# Substitutions in a minibinder against a bacterial tail assembly chaperone

Target sequence: MEKILYIDGKPVKLKSTGAFMLRYKQQFHRDALKDLYKLQEAVEEETNEETGETVQIIKDIEALNLEIFFDMIWTLAKTANPQIPPAMEWLDTFDEFPLEEILPEALKLIMASMGSTVESKKK

Starting binder sequence: DPTFTFEANVEGMTFEEFEDTLDEMLKKYEKKHPKLKEKDREIHKESFIAALIIFFLNYLMEQLQ

Modelled complex:
Amino acid sequence: MEKILYIDGKPVKLKSTGAFMLRYKQQFHRDALKDLYKLQEAVEEETNEETGETVQIIKDIEALNLEIFFDMIWTLAKTANPQIPPAMEWLDTFDEFPLEEILPEALKLIMASMGSTVESKKK
Amino acid sequence: DPTFTFEANVEGMTFEEFEDTLDEMLKKYEKKHPKLKEKDREIHKESFIAALIIFFLNYLMEQLQ
């Protein structure tokens, strides 16, 4: 799956394949799933008083290490263009890097490449 | 002043359902707090990112089961 985003007015191609998690591990020497699982520790459950449903929240977003998401985005960009520099150098080429606009699109690509839907099994 | 917090059950949501839910919650928050539109965009960005993290972590846990 591929997509072109405009980041800081520049066209950036992002690509995800079934190899995404392995490629991340090869580049950063860390397991992406283990790093994401550590973020789960910041997720708390509360009961919504109006509906009685349990909801999930993160009360202290500033304590989260968001580095993994920048590394995941770089991994997508590196997959599309193997010539880009290492993650920090690449990120430094942008004056603005609006994570709130980029992350949704990056996550969509990753989820699609993981075979995210089991729609044939709904029944 | 008050900050936006994403408070929804994301279990079984598609990404489109999550995006629609989040957009509705942000619109309701901004309507209640009209004085906070521009200065609080940075705060809303962090809350939006937190919501994405919650959704994605739930998605991964559903895939591992």
């Amino acid at each position: 799956m591929e997509k072109i985003l405009y980041i800081d007015g520049k066209p950036v191609k992002l690509k995800s394949t079934g190899a995404f998690m392995l490629r991340y591990k090869q580049q950063f020497h860390r397991d992406a799933l283990k790093d994401l699982y550590k973020l789960q520790e910041a997720v708390e459950e509360e009961t919504n008083e109006e509906t009685g449903e349990t909801v999930q929240i993160i009360k202290d977003i500033e304590a989260l290490n968001l580095e993994i998401f920048f590394d995941m985005i770089w991994t997508l960009a590196k997959t599309a263009n193997p010539q880009i520099p290492p993650a920090m150098e690449w990120l430094d080429t942008f004056d603005e890097f609006p994570l709130e606009e980029i992350l949704p699109e990056a996550l969509k690509l990753i989820m699609a490449s993981m075979g995210s839907t089991v729609e044939s099994k709904k029944k | 002043d008050p900050t936006f917090t994403f408070e929804a059950n994301v279990e079984g949501m598609t990404f489109e359902e999550f995006e629609d839910t989040l957009d509705e919650m942000l619109k309701k928050y901004e309507k209640k707090h009209p004085k906070l539109k521009e200065k609080d965009r940075e705060i809303h960005k962090e809350s939006f990112i937190a919501a994405l993290i919650i959704f994605f972590l739930n998605y991964l846990m559903e895939q591992l089961q």

All structures and outcomes here come from computational prediction rather than measurement.

## Lys37Pro

What is the expected binding outcome of Lys37Pro in the binder?

Result: Probably unchanged binding. Neither lysine nor proline keeps a contact with the target from this loop position. The starting binder remains the working design.

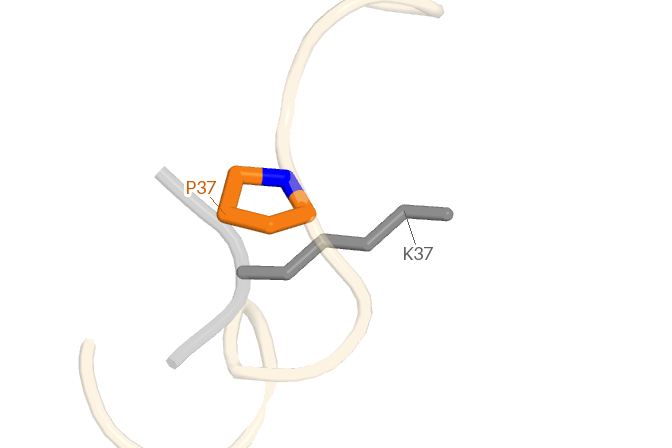
Lys37Pro, with no target residue near enough to draw; close-ups show old side chains in gray, new ones in orange and target residues in blue. Only one of the repeated predictions is pictured each time, with dashes for its possible hydrogen bonds; the text counts only contacts that most of the models share.

## Leu26Phe and Arg41Lys

What would you expect if Leu26Phe and Arg41Lys were applied together?

Result: Expect roughly unchanged binding. Neither position, in the first and second helix respectively, engages the target before or after. Elsewhere, binder Asn58 gains a hydrogen bond to target Gln56, while binder Thr5 leaves target Ile57. Neither substitution is kept.

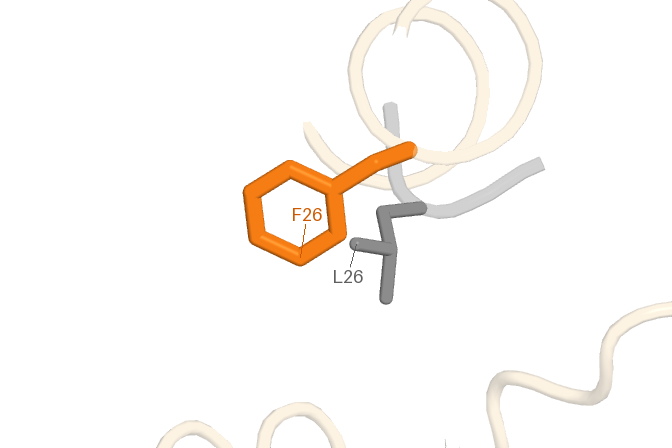
Leu26Phe, with no target residue close enough to show.

## Ala8Val, Glu42Lys, Lys45Arg and Phe55Pro

Would Ala8Val, Glu42Lys, Lys45Arg and Phe55Pro together mature affinity?

Result: No, predicted affinity erodes sharply, and the variant is dropped. It has no reliable placement on the target. Beforehand, binder Lys45 forms a salt bridge with target Glu100 and binder Phe55 rests on target Met111, while positions 8 and 42 make little or no contact. Proline could disrupt the second helix, although no substitution is isolated here.

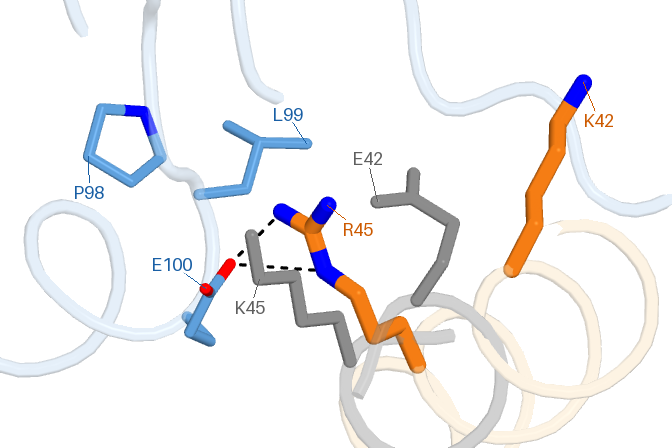
Lys45Arg and Glu42Lys, with target Pro98, Leu99 and Glu100.

## Glu62Tyr

What is the expected binding outcome of Glu62Tyr in the binder?

Result: Probably diminished binding. Neither side chain holds onto the target from this second-helix position, and binder Asn58 even gains a hydrogen bond to target Gln56. The contacts do not explain the decline. The working design stands.

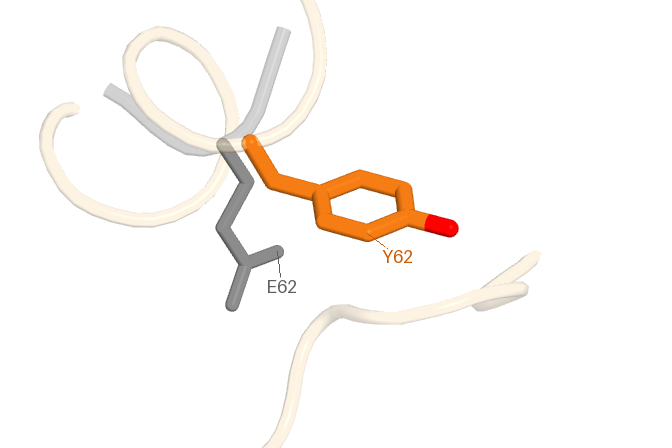
Glu62Tyr, with no target residue within drawing range.

## Asp1Gly and Leu26Phe

What would you expect from Asp1Gly combined with Leu26Phe?

Result: Expect stronger binding, probably. Neither the binder's N-terminal residue nor position 26 has a lasting target contact in either form, so the interface offers no explanation. Both substitutions enter the working design.

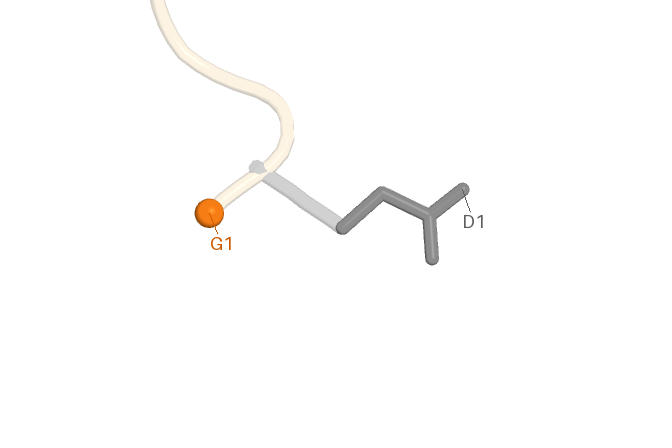
Asp1Gly, with the old binder overlaid on the new pose and no target residue near enough to draw.

## Glu7Pro and Ile49Ser

Would Glu7Pro with Ile49Ser count as an affinity-maturing change?

Result: No, predicted affinity falls steeply. In the second helix, binder Ile49 lies against target Leu99 and Glu100; serine instead meets Phe69 and Leu99 as the binder shifts. In the loop, Pro7 gives up glutamate's contact with target Ile57 and only grazes Gln56. Binder Ala50 and Leu52 also lose target Ile58 and Leu103, respectively. A small polar residue may fill this hydrophobic patch poorly, but the proline could contribute too. Both are discarded.

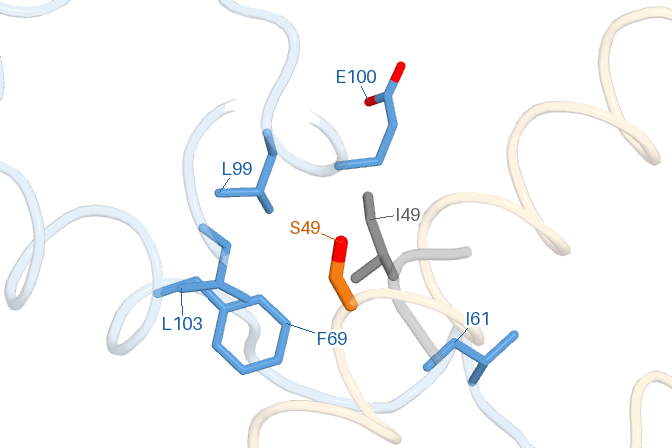
Ile49Ser among target Ile61, Phe69, Leu99, Glu100 and Leu103.

## Glu46Leu and Leu64Asn

What is the expected binding outcome of Glu46Leu with Leu64Asn?

Result: Probably diminished binding. Binder Leu46 keeps glutamate's contacts with target Ile61 and Glu62 while removing a clash of negative charges. Near the end of the same helix, Asn64 trades leucine's packing on target Leu33 for a hydrogen bond to Tyr37. Binder Ile53 also loses target Ile58. The lost hydrophobic contacts may outweigh the gains, and the pair is not kept.

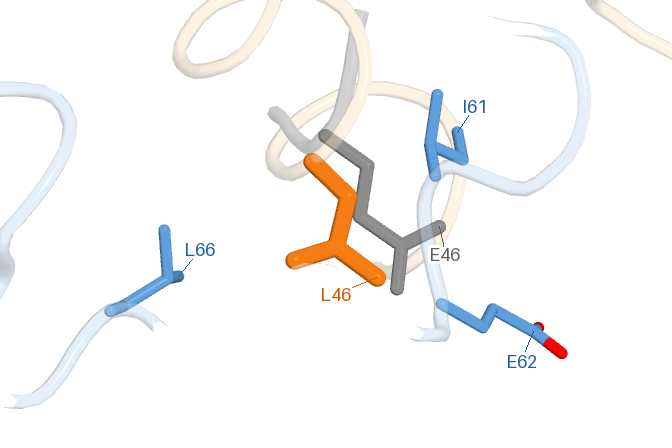
Glu46Leu beside target Ile61, Glu62 and Leu66.

## Phe15Arg and Leu57Ser

What would you expect if the binder carried Phe15Arg and Leu57Ser?

Result: Expect much stronger binding, probably. In the first helix, Phe15 lies against target Pro104, Lys108 and Met111, whereas arginine meets Ala112. In the second, Ser57 exchanges leucine's packing on target Leu36, Leu39 and Gln40 for hydrogen bonds to Gln40 and the Leu36 backbone.

The binder also repositions, bringing its Phe18, Glu19 and Leu22 against target Met111, Lys108 and Leu107, respectively. This broader use of the first helix may matter more than either new side chain. Both substitutions are carried forward.

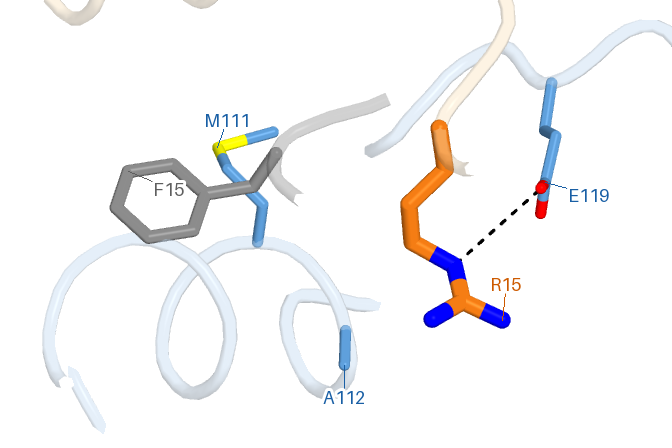
Phe15Arg near target Met111, Ala112 and Glu119, with the old binder overlaid on the new pose.

## Asp23Gln and Phe56Leu

Would Asp23Gln with Phe56Leu mature affinity?

Result: No, predicted affinity erodes greatly. The variant finds no dependable pose and is dropped. Binder Asp23, although near target Glu105, forms a salt bridge with Lys108 that neutral glutamine cannot reproduce. Binder Phe56 sits among target Leu36, Leu107, Ile110 and Met111, a hydrophobic pocket that leucine may underfill. Either loss could be responsible.

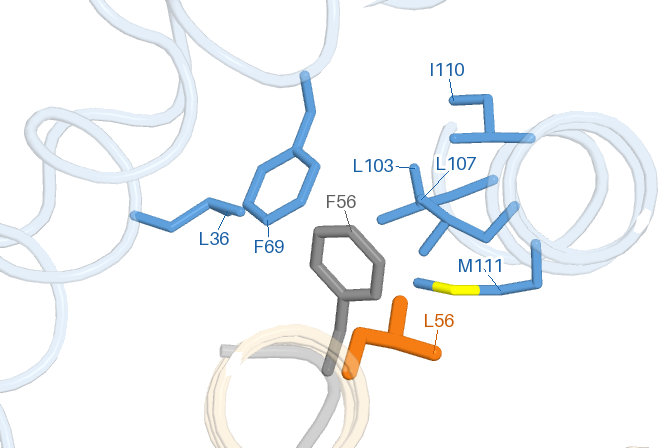
Phe56Leu among target Leu36, Phe69, Leu103, Leu107, Ile110 and Met111.

## Leu22Phe

What is the expected binding outcome of Leu22Phe?

Result: Probably greatly diminished binding. Both side chains reach from the first helix to target Leu107 and Lys108, and binder Phe6 even gains a backbone hydrogen bond with target Gln56. The contacts alone do not account for the drop, though the rigid ring may fit less well between the helices. Leucine stays.

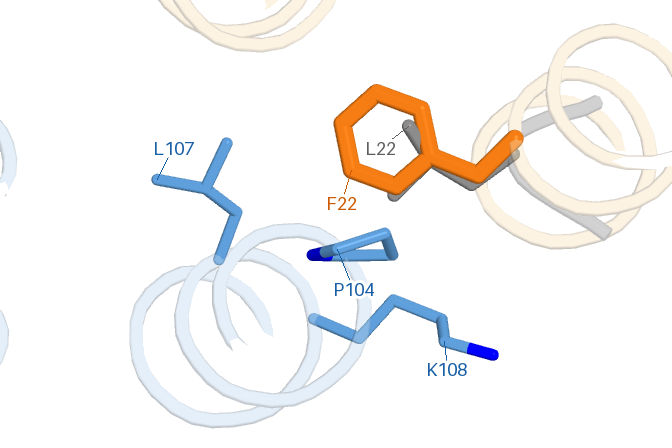
Leu22Phe against target Pro104, Leu107 and Lys108.

## Phe6Gln and Ile49Asp

What would you expect from Phe6Gln together with Ile49Asp?

Result: Expect much weaker binding, likely. No convincing pose emerges. Binder Phe6 only brushes target Thr54 and Val55, while binder Ile49 nestles against target Leu99 and Glu100. Aspartate would put a negative charge beside both a hydrophobic residue and another acid. This fits the earlier decline with serine, though neither variant changes position 49 alone. The working design stands.

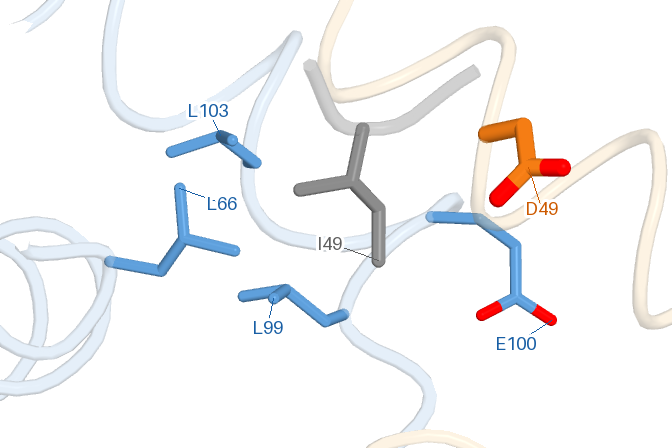
Ile49Asp with target Leu66, Leu99, Glu100 and Leu103.

## Glu7Asn

Would Glu7Asn be considered an affinity-maturing change?

Result: No, predicted affinity stays flat. Binder Glu7 touches the like-charged target Glu53; asparagine removes both the repulsion and the contact. This loop encounter seems to matter little, and glutamate stays.

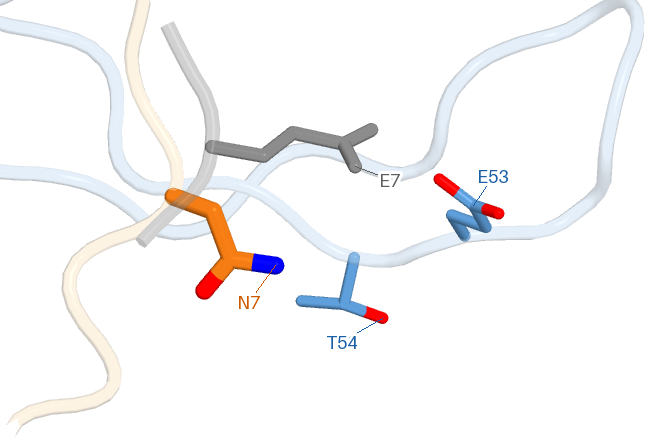
Glu7Asn near target Glu53 and Thr54.

## Lys45Arg

What is the expected binding outcome of Lys45Arg on its own?

Result: Probably improved binding. In the working design, Lys45 touches target Glu100 without a salt bridge. Arginine keeps the contact and forms one, plausibly because its broad guanidinium group pairs well with a carboxylate. Binder Ile54 also gains packing on target Ile58. Arg45 is carried forward, which suggests that the earlier variant containing it suffered from its other substitutions.

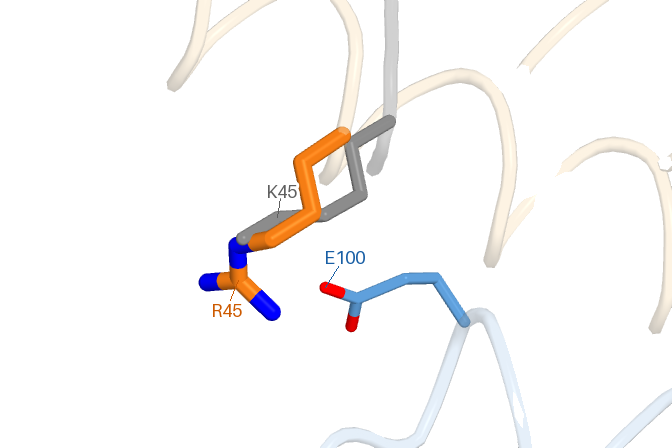
Lys45Arg beside target Glu100.

## Glu46Asp

What would you expect if Glu46Asp were applied to the binder?

Result: Expect roughly unchanged binding. The shorter acid no longer reaches target Ile61, and neighbouring binder Arg45 loses its salt bridge with target Glu100. That bridge may therefore be only part of arginine's advantage. Glu46 is retained.

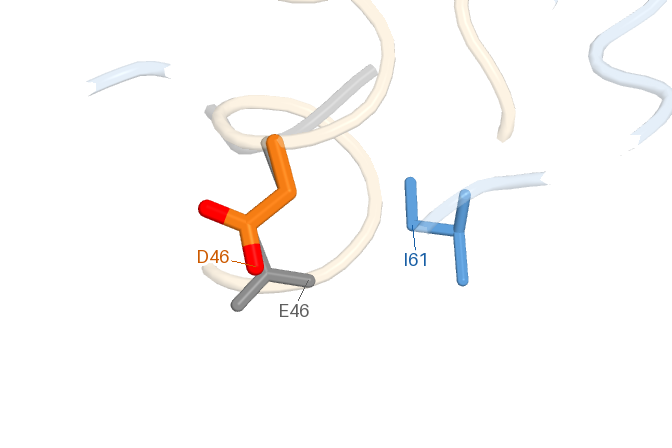
Glu46Asp near target Ile61.

## Ile43Thr

Would Ile43Thr mature affinity?

Result: No, predicted affinity erodes. Neither residue engages the target, but contacts change farther along the second helix. Binder Ile54 moves from target Ile58 to Gln40, binder Asn58 loses its hydrogen bond to target Gln56, and binder Met61 leaves target Gln40. Isoleucine may help position this helix indirectly, and it stays.

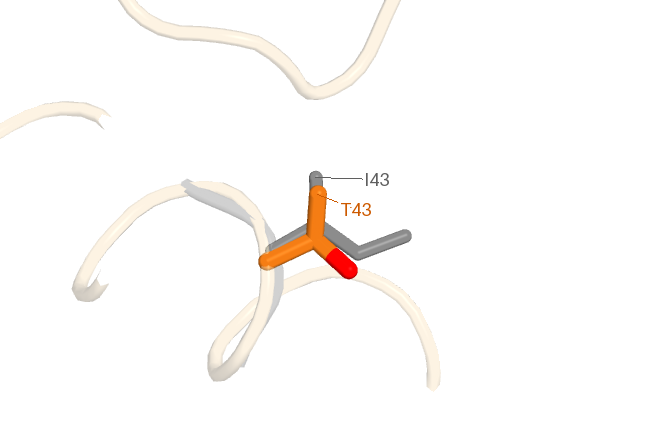
Ile43Thr, with the old binder overlaid on the new pose and no target residue close enough to show.

## Arg15Tyr

What is the expected binding outcome of Arg15Tyr?

Result: Probably greatly diminished binding. Tyrosine keeps arginine's contact with target Ala112, adds Met111 and hydrogen-bonds to the Lys108 backbone. However, binder Ser57 loses its hydrogen bond to target Gln40, and binder Ile54 leaves target Ile58. The local gains may come at the expense of the second helix's fit. The variant is dropped.

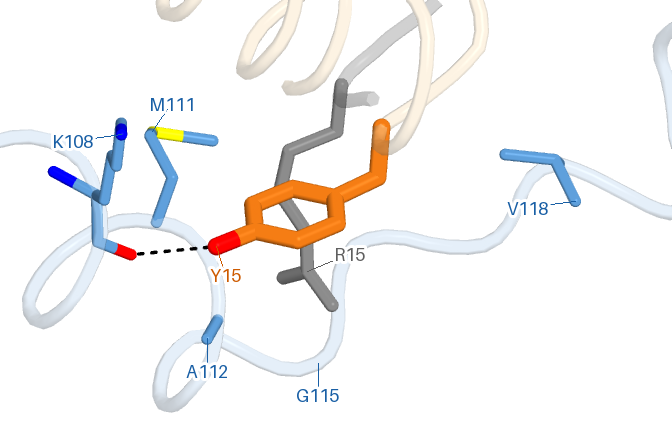
Arg15Tyr with target Lys108, Met111, Ala112, Gly115 and Val118.

## Arg15Phe and Gln63Leu

What would you expect from Arg15Phe combined with Gln63Leu?

Result: Expect much weaker binding, likely. Binder Phe15 leaves arginine's place at target Ala112 for Pro104, Lys108 and Met111, its partners in the starting design. Binder Leu63 keeps glutamine's contact with target Val118 and adds Met114. The pose moves, adding loop contacts but separating binder Phe18 and Glu19 from target Met111 and Lys108. Losing that first-helix packing is a plausible cause, and neither substitution is kept.

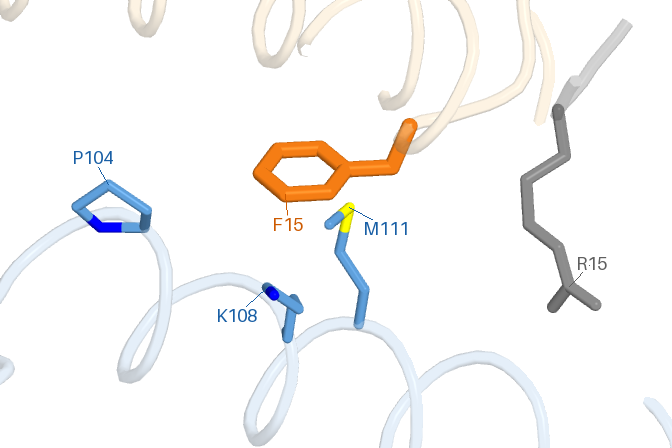
Arg15Phe near target Pro104, Lys108 and Met111, with the old binder overlaid on the new pose.

## Arg15Phe, Pro34Ala, Arg41Lys and Ser57Leu

Would Arg15Phe, Pro34Ala, Arg41Lys and Ser57Leu together mature affinity?

Result: Yes, predicted affinity matures. This time the pose holds, and binder Phe15 keeps target Ala112 while adding Lys108 and Met111. Binder Leu57 replaces serine's hydrogen bond to target Gln40 with hydrophobic packing on Leu36 and Leu39; binder Asn58 also loses its bond to Gln40. Positions 34 and 41 make no lasting target contact.

Phenylalanine's value at position 15 thus seems to depend on the pose and the accompanying residues, though no single substitution can be credited. All four enter the working design.

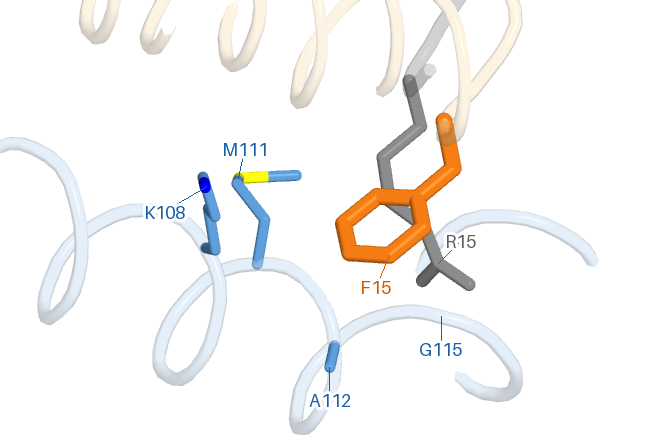
Arg15Phe with target Lys108, Met111, Ala112 and Gly115.

## Glu7Arg and Ala50Gly

What is the expected binding outcome of Glu7Arg with Ala50Gly?

Result: Probably unchanged binding. Binder Arg7 replaces an unfavorable approach to target Glu53 with a hydrogen bond to the Thr54 backbone. Binder Gly50 lacks the methyl group that rests on target Ile58, and only skims Ile58 and Ile61. The effects may cancel or both be small. Neither is kept.

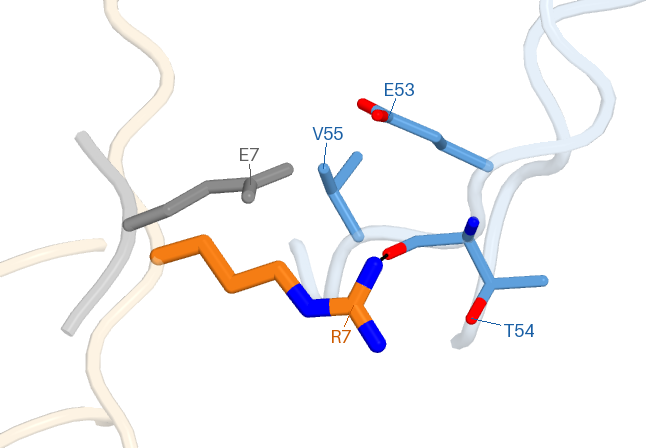
Glu7Arg near target Glu53, Thr54 and Val55.

## The final design

The best design carries Asp1Gly, Leu26Phe, Pro34Ala, Arg41Lys and Lys45Arg, with positions 15 and 57 back at their starting residues. It has a confidently modelled interface and is predicted to bind far better than the starting binder.

Final binder sequence: GPTFTFEANVEGMTFEEFEDTLDEMFKKYEKKHAKLKEKDKEIHRESFIAALIIFFLNYLMEQLQ

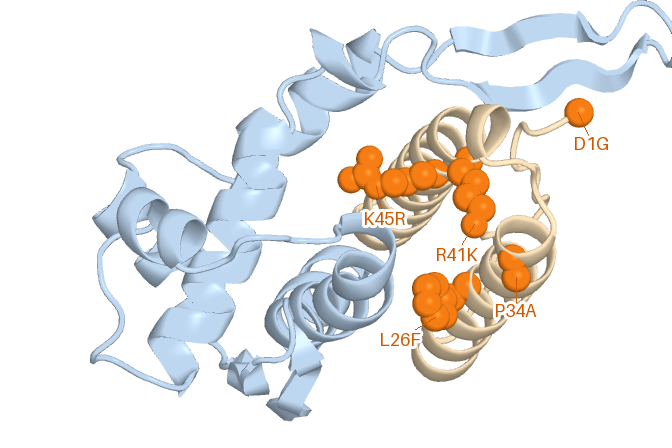
The whole final complex, with the target in pale blue, the binder in pale orange and side chains that differ from the start as orange spheres.

## What this target wants from a binder

The predictions favor a hydrophobic face along the binder's second helix. Its aromatic Phe56 sits among target Leu36, Phe69, Leu107, Ile110 and Met111. Aliphatic residues flank it: binder Ile49 at target Leu99, Ile53 at Phe69, Ile54 at Ile57 and Ile58, and Leu57 and Leu60 around Leu36. Position 57 can also accommodate a hydrogen-bonding serine.

They also favor a first helix lying along target Pro104 to Ala112, using binder Phe15, Phe18, Leu22 and Phe26. Position 22 prefers leucine to phenylalanine, while position 15 takes arginine or phenylalanine depending on context. Complementary charges border this packing, with binder Arg45 at target Glu100 and binder Asp23 at target Lys108. Loop positions 7 and 37 appear tolerant.

The predictions argue against Phe22, Thr43 and Tyr62 in the binder, and against Tyr15 alongside Ser57. Polar residues at 49, proline at 55, and a smaller residue at 56 or a neutral one at 23 also look risky, although these appear only in combinations. Above all, the models favor keeping both helices seated over adding contacts at any one position.